User: My target is a DUF2750 domain-containing protein from a Myxococcales bacterium, and my binder is a nanobody.

Target sequence: MHPDKFRNILAFDAPGRYDYFVRKVCDFEAIWGLYKEGWATGMTEHQASAIPVWPEREFAACCATGEWDGFTPKAIALHDFLDSWLPGATAEGRAFAIFPTPSEKAVTVESDRLLSDLRSEMASYT

Starting design: QVQLQESGGGLVQAGGSLRLSCAVSGSTLSIFRMGWYRQAPGKQREFVASINTEGSTKYRDSVKGRFTISRDNAKNTVYLQMNSLKPEDTAVYYCNALRASSGSFVAGRDYWGQGTQVTVSS

The two are predicted to dock like this:
């Protein structure tokens, strides 16, 4: 990834990073998480559980610090995300934290809203 | 290293009660959001109850009014009091800990216990 792209996209606010995520995940057909003997999780300011996800490997990798030290980026195919991860998160009462950065809040979204937005974006590729 | 050990499971008749315990070692309980999850054979693991560092609780709709989560930070232990048990509550129950710090979005990782079997006969 070009250093200027990396820096410019990290400078987006949380809604901008959400929109970037939806578009790029549908384009790349992959979602990135952080993994070390299990997937990374996080907590919102209301102490609700959320699964952090990123549109690209490098954005996930830069968050592998602190509590996530030693985690590595791991790809999830878009079809597995839609068919397994979204229902699984609902069953476990977890939201998704979309594209967190080391210093900035993520949009937190439930599976239903995220599925709707992803399907709307995928329709533009037909 | 943080470890969670569940206890208190067993066989009980419908309408009965059980109290599950989760002992935390390797860290102080007070810094964790704690939760109970359950998994029945052939089903996905599902949320049951949680209690945050400040004592606020959340419950799965199907257990509200029957189950109560509580924490005793001095004993480093979390409890799940399960009343009016139904056969549908039969599952392996897992204790879960999610460490949090201050701030807006806080990186964490889940810690899981080994699970304790709860069987509710009709």
């Amino acid at each position: 990834m070009h250093p200027d792209k990396f820096r410019n996209i990290l400078a987006f606010d949380a809604p901008g990073r959400y929109d970037y995520f939806v578009r790029k995940v549908c384009d790349f057909e992959a979602i990135w998480g952080l993994y070390k003997e299990g997937w990374a999780t996080g907590m919102t300011e209301h102490q609700a559980s959320a699964i952090p996800v990123w549109p690209e490997r490098e954005f996930a990798a830069c968050c592998a610090t602190g509590e996530w030290d030693g985690f590595t980026p791991k790809a999830i195919a878009l079809h597995d995300f839609l068919d397994s991860w979204l229902p699984g998160a609902t069953a476990e009462g977890r939201a998704f934290a979309i594209f967190p950065t080391p210093s900035e809040k993520a949009v937190t979204v439930e599976s239903d809203r995220l599925l709707s937005d992803l399907r709307s974006e995928m329709a533009s590729y037909t | 290293q943080v470890q969670l050990q569940e206890s208190g499971g067993g066989l009980v008749q419908a309408g009965g009660s059980l109290r599950l315990s989760c002992a935390v070692s390797g860290s102080t309980l007070s810094i964790f959001r704690m939760g109970w999850y359950r998994q029945a054979p052939g089903k996905q693991r599902e949320f049951v109850a949680s209690i945050n560092t400040e004592g606020s609780t959340k419950y799965r709709d199907s257990v509200k009014g029957r189950f109560t989560i509580s924490r005793d930070n001095a004993k480093n232990t979390v409890y799940l009091q399960m009343n009016s048990l139904k056969p549908e509550d039969t599952a392996v129950y897992y204790c879960n800990a999610l460490r949090a710090s201050s701030g807006s979005f806080v990186a964490g990782r889940d810690y899981w216990g080994q699970g304790t079997q709860v069987t509710v006969s009709s």

How does the binder sit?

Expert: The structures and outcomes here are all computed predictions, and none comes from an assay. Numbering is sequential along each chain, with no antibody scheme.

CDR3 makes most of the contacts. Its Val106 and Gly108 pair backbones with the target strand at Met43 and Thr41, its Leu98 rests on that strand, and its Phe105 nestles among target Met43, Pro52, Trp68 and Ala97. Binder Arg45, Arg99 and Asp110 form salt bridges with target Glu92, Glu67 and Arg94, respectively, while CDR1 and CDR2 meet target Gln47.

User: Is the effect of Leu98Ser with Val106Leu on affinity positive, negative, or null?

Expert: Negative, by prediction, and no reliable pose emerges. Serine would shrink the nonpolar surface against target Met43, and leucine favors strand geometry less than valine. Either swap could be responsible.

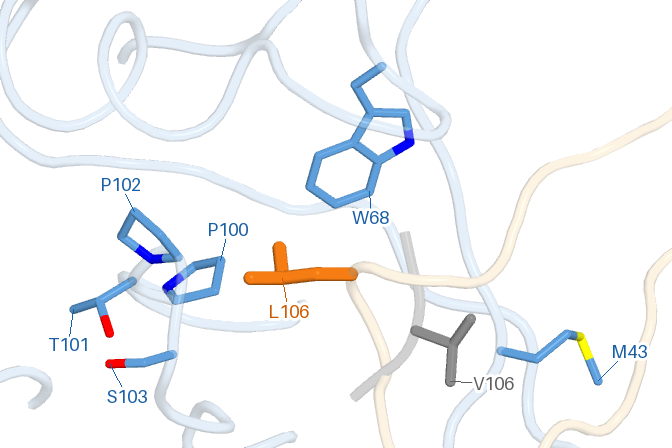
Val106Leu near target Met43, Trp68 and Pro100, with the old side chain gray, the new one orange and target residues blue. Throughout, dashed lines are the polar contacts of just the one model drawn; a bond that most other predictions lack is treated as absent in the text.

User: I'm thinking about Ser104Gly with Asp110Ser. Worth it?

Expert: Probably not; binding is predicted to fall. Binder Ser104 pairs backbones with target Glu45, and glycine may loosen that stretch, while serine at 110 lacks the charge to pair with target Arg94. The variant's placement is too uncertain to confirm either idea.

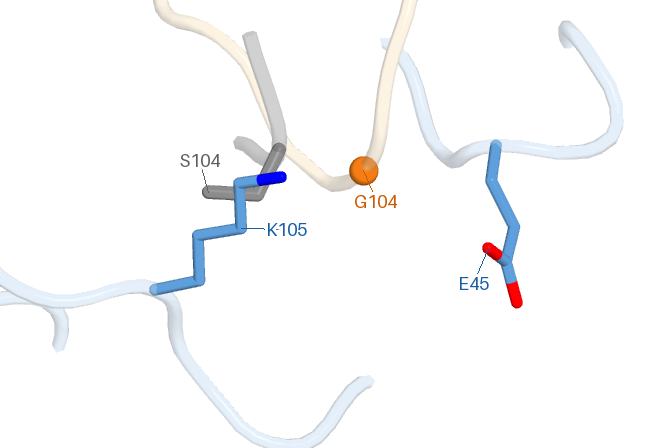
Ser104Gly beside target Glu45 and Lys105.

User: What's the likely effect of Leu98Ile with Phe105Pro?

Expert: Likely a loss in predicted binding, with no dependable pose. Proline removes the ring lying against target Trp68 and constrains the backbone, though isoleucine's branching may also matter.

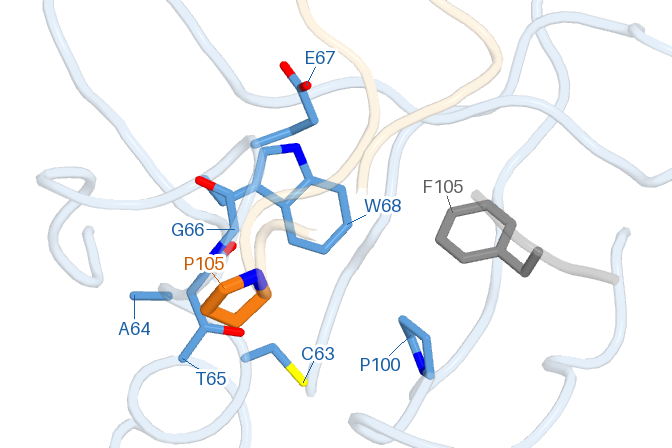
Phe105Pro laid onto the earlier design's pose, near target Glu67, Trp68 and Pro100.

User: What do Ser56Gly and Leu98Glu do to binding?

Expert: Negative, as computed, and the binder's position is unresolved. Its Ser56 has no steady contact to lose, whereas glutamate at 98 would put a charge against nonpolar target Met43. That is a plausible cost, but this round doesn't isolate it.

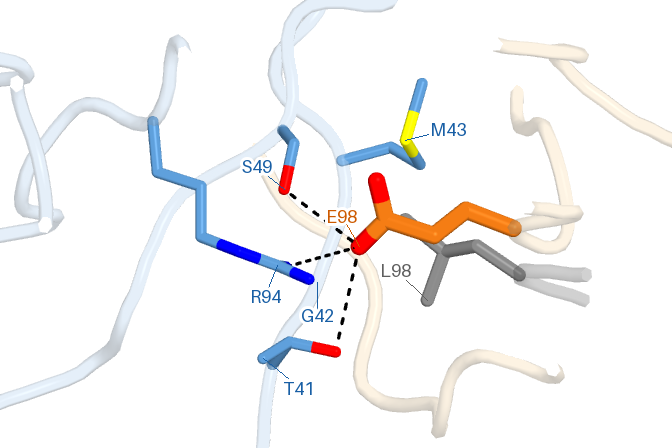
Leu98Glu near target Gly42, Met43 and Ser49.

User: Is Leu98Ile with Asp110Tyr positive, negative, or null?

Expert: The prediction is negative. Tyrosine cannot keep the salt bridge to target Arg94, and isoleucine may fit the strand differently. Without a trustworthy pose, both remain inferences.

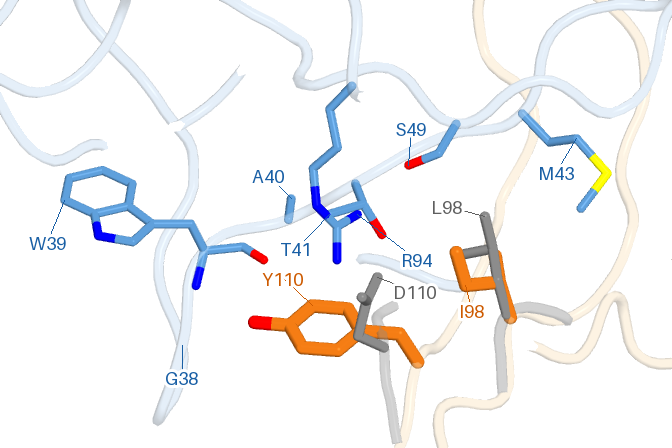
Asp110Tyr and Leu98Ile laid onto the earlier design's pose, near target Thr41, Met43 and Arg94.

User: Would Ser104Tyr with Phe105Met be worth it?

Expert: Not for binding; no real change is expected. Methionine keeps only target Trp68 and Pro100 from phenylalanine's contacts. Tyrosine loses the backbone bond to target Glu45 but lies along target Ser103, Glu104 and Lys105, so gains and losses may cancel. The starting design remains the current lead.

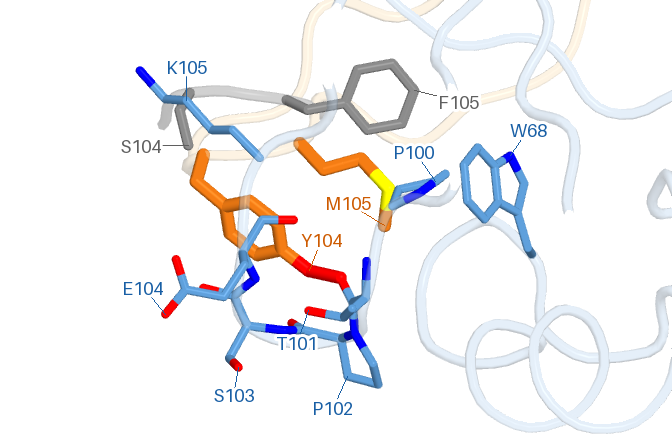
Phe105Met and Ser104Tyr with target Trp68, Pro100, Glu104 and Lys105.

User: What's the likely effect of Arg109Lys?

Expert: A predicted loss in binding, with no settled pose. Binder Arg109 leans on target Phe71, close to the like-charged target Lys36. Lysine keeps that repulsion but lacks arginine's flat guanidinium group, which may suit the aromatic ring better.

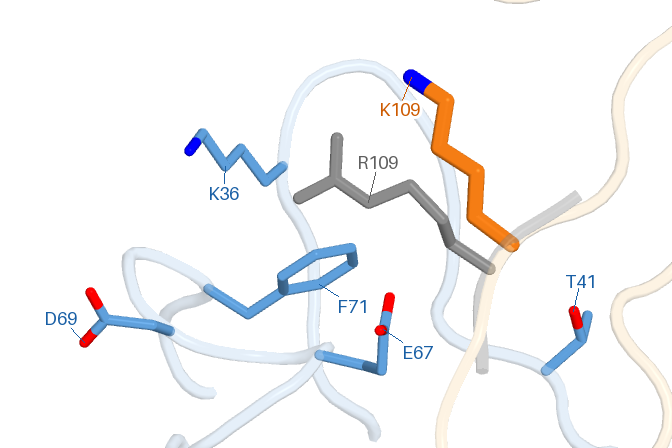
Arg109Lys near target Lys36 and Phe71.

User: And the effect of Gly103Asn?

Expert: Neutral, as modelled. Glycine only grazes target Glu45 and asparagine finds no lasting partner, so little changes. The swap is not kept.

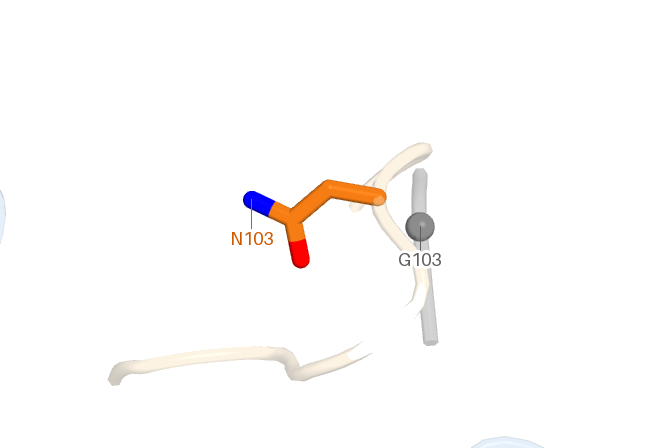
Gly103Asn, with no target residue close enough to draw.

User: Is Phe105Tyr with Asp110Ile positive, negative, or null for affinity?

Expert: Negative in the prediction, which cannot place the binder reliably. Tyrosine brings a hydroxyl into a largely nonpolar pocket, and isoleucine removes the carboxylate that meets target Thr41 and Arg94. Their effects can't be separated here.

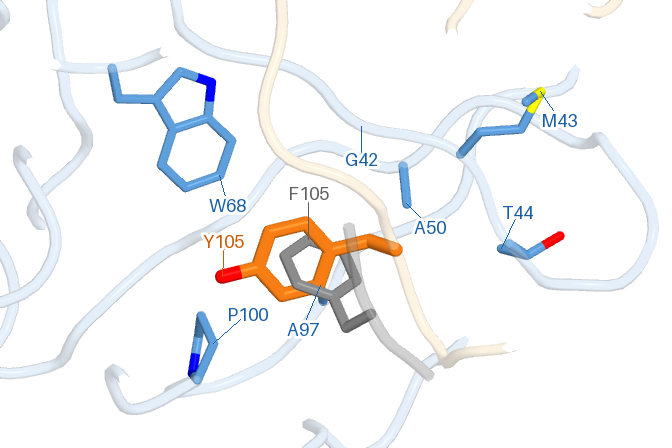
Phe105Tyr among target Met43, Trp68, Ala97 and Pro100.

User: How about Phe105Leu with Gly108Trp? Worth it?

Expert: Probably not; weaker binding is predicted, and the pose is uncertain. Leucine offers the pocket less surface, while tryptophan may crowd the spot where binder Gly108 hydrogen-bonds to target Thr41 and Trp68.

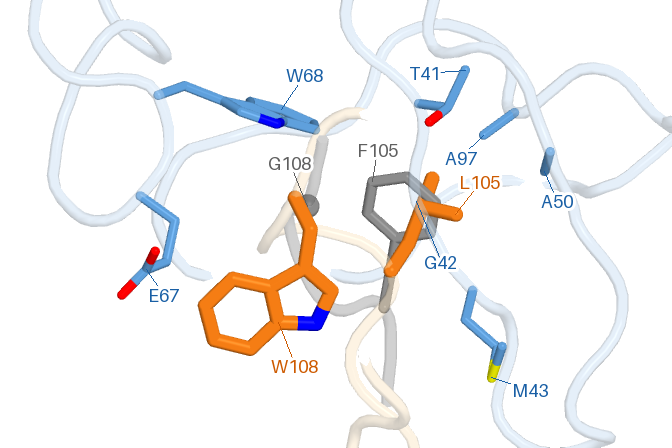
Phe105Leu and Gly108Trp near target Thr41, Met43 and Trp68.

User: What's likely from Leu98Glu with Ser104Trp?

Expert: A loss in binding is expected, and no convincing complex forms in the model. Glutamate again replaces a nonpolar contact with target Met43, though the bulky tryptophan could also disturb the loop near target Glu45.

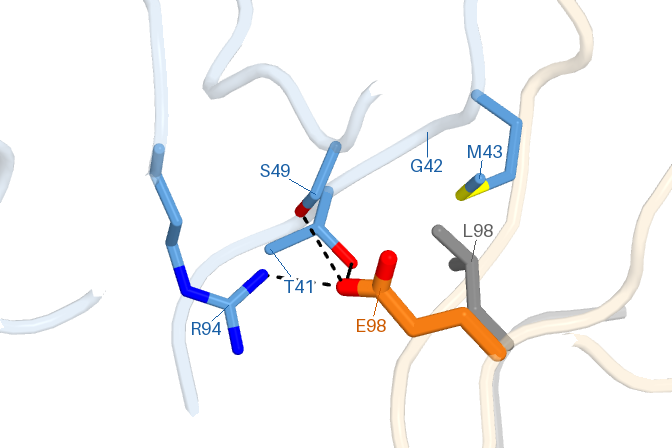
Leu98Glu beside target Met43, Ser49 and Arg94.

User: What's the effect of Asp110Thr alone?

Expert: Negative, by computation. Threonine can hydrogen-bond but cannot form a salt bridge with target Arg94. Although the new pose is unreliable, this single swap suggests that aspartate's charge matters.

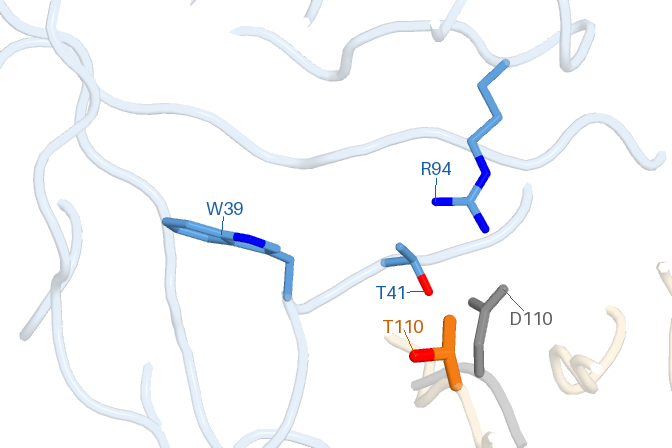
Asp110Thr with target Trp39, Thr41 and Arg94.

User: Is the effect of Phe105Trp positive, negative, or null?

Expert: Positive, by prediction. Tryptophan keeps target Gly42, Met43, Trp68 and Ala97, and trades Pro52 and Pro100 for Thr44 and Ala50. The larger ring system probably fills the pocket better. This becomes the current lead.

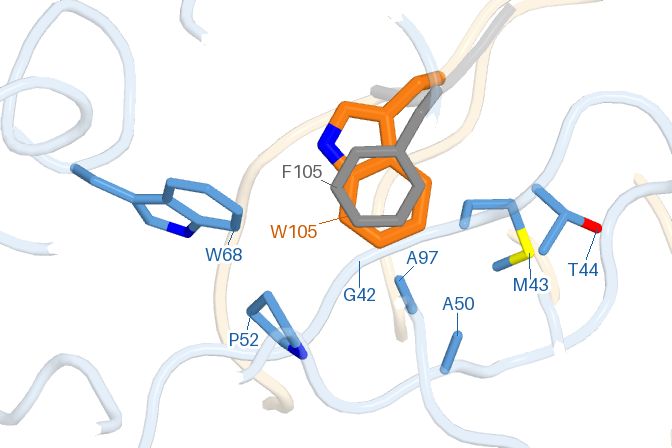
Phe105Trp among target Met43, Thr44, Ala50 and Trp68.

User: Is Ala107Gln worth adding?

Expert: Not for binding; about the same is expected. Glutamine keeps alanine's contact with target Trp68 and hydrogen-bonds to the backbone of target Thr65 and Glu67, but binder Trp105 loses target Thr44. The new bonds may merely replace bonds to water. The current lead keeps alanine.

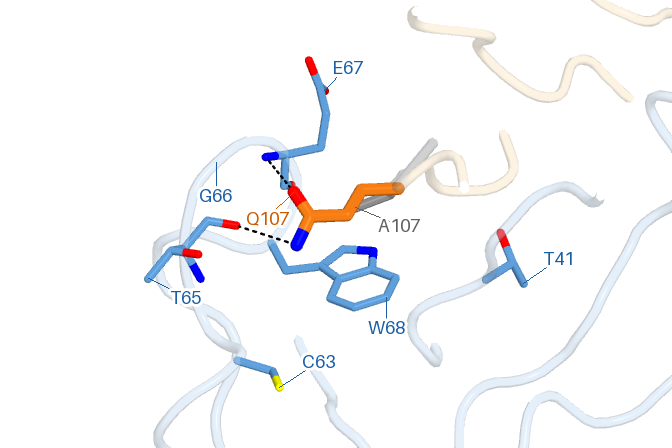
Ala107Gln near target Thr65, Glu67 and Trp68.

User: What's the likely effect of Asn52Ser with Gly108Thr?

Expert: Likely a large gain in predicted binding. Threonine keeps glycine's backbone bonds and adds packing against target Thr41 and Gly42, while serine only brushes target Gln47, where asparagine rested. Binder Gly103 gains a backbone bond to target Glu45, though binder Leu98 loses target Ser49 and binder Asp110 loses some contact with target Thr41. A snugger fit along the strand may explain the gain, but neither swap is tested alone. Both join the current lead.

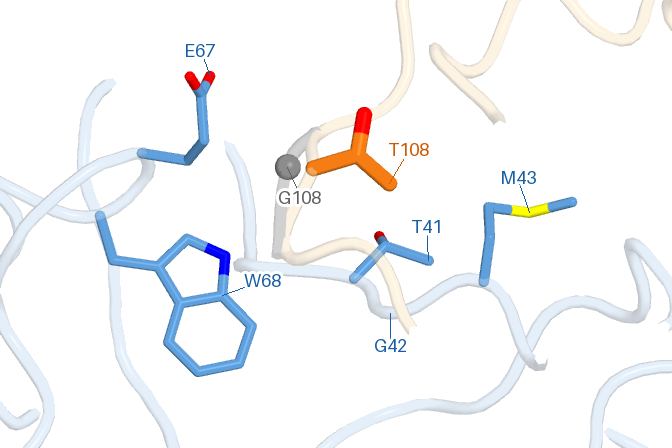
Gly108Thr beside target Thr41, Gly42 and Trp68.

User: What's the effect of Leu98Trp?

Expert: Negative, and strongly so in the prediction, with no credible pose. In the current lead, leucine sits against target Thr41 and Met43, where tryptophan is probably too large. Leucine stays.

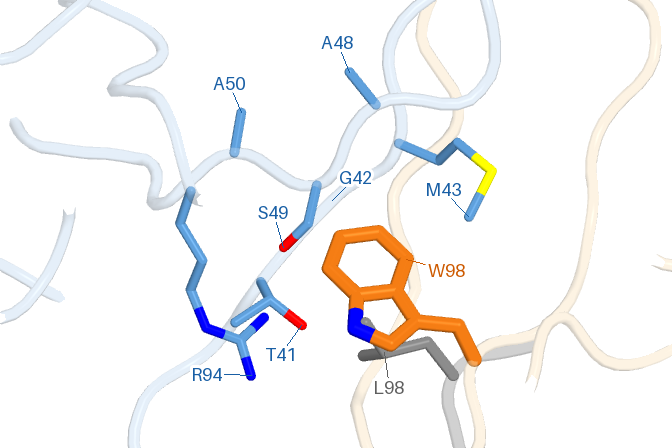
Leu98Trp near target Thr41, Met43 and Ser49.

User: Is Leu98Met with Ala107Gln positive, negative, or null?

Expert: Positive, as computed, so both are kept. Methionine holds target Met43 and trades Thr41 for Ser49, perhaps because its flexible chain adapts to the space. Glutamine simply rests on target Trp68, as alanine did. Binder Ala100 loses target Gln47, and binder Gly103 loses its bond to target Glu45. Glutamine's earlier neutral result points toward methionine, but that round used a different lead, so the credit is uncertain.

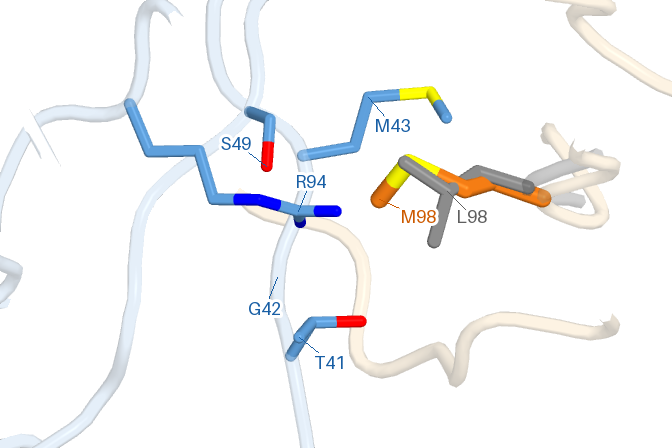
Leu98Met near target Thr41, Met43 and Ser49.

User: Which design comes out best overall?

Expert: The one carrying Asn52Ser, Leu98Met, Phe105Trp, Ala107Gln and Gly108Thr. It is predicted to bind far better than the start, with a confidently modelled interface.

Final design: QVQLQESGGGLVQAGGSLRLSCAVSGSTLSIFRMGWYRQAPGKQREFVASISTEGSTKYRDSVKGRFTISRDNAKNTVYLQMNSLKPEDTAVYYCNAMRASSGSWVQTRDYWGQGTQVTVSS

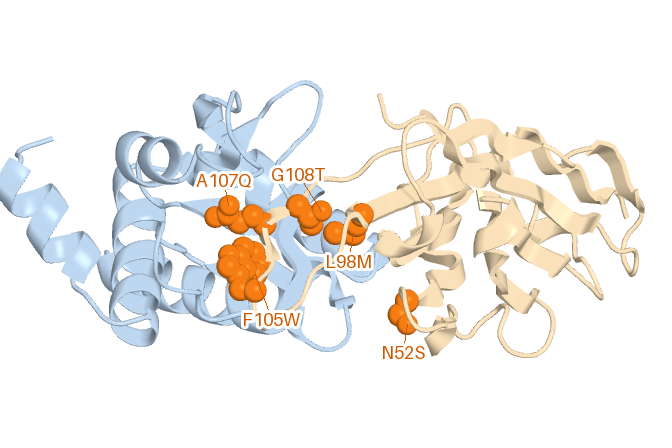
The whole final complex, with the target pale blue, the binder pale orange and side chains that differ from the start as orange spheres.

User: So what does this target want from a binder?

Expert: The predictions favor a CDR3 whose backbone at 106 and 108 pairs with the target strand from Thr41 to Met43. On the binder, they favor a large aromatic at 105, a flexible nonpolar chain such as methionine at 98, and threonine at 108, seen only alongside serine at 52. They also favor keeping binder Arg109 against target Phe71 and binder Asp110 against target Arg94. Binder Arg33, Arg45, Phe47, Thr53 and Arg99 supply further polar contacts, though no round tests them.

They disfavor tryptophan at 98, lysine at 109 and an uncharged residue at 110. Polar residues at 98 and tryptophan at 108 also look unfavorable, but that evidence comes only from paired swaps.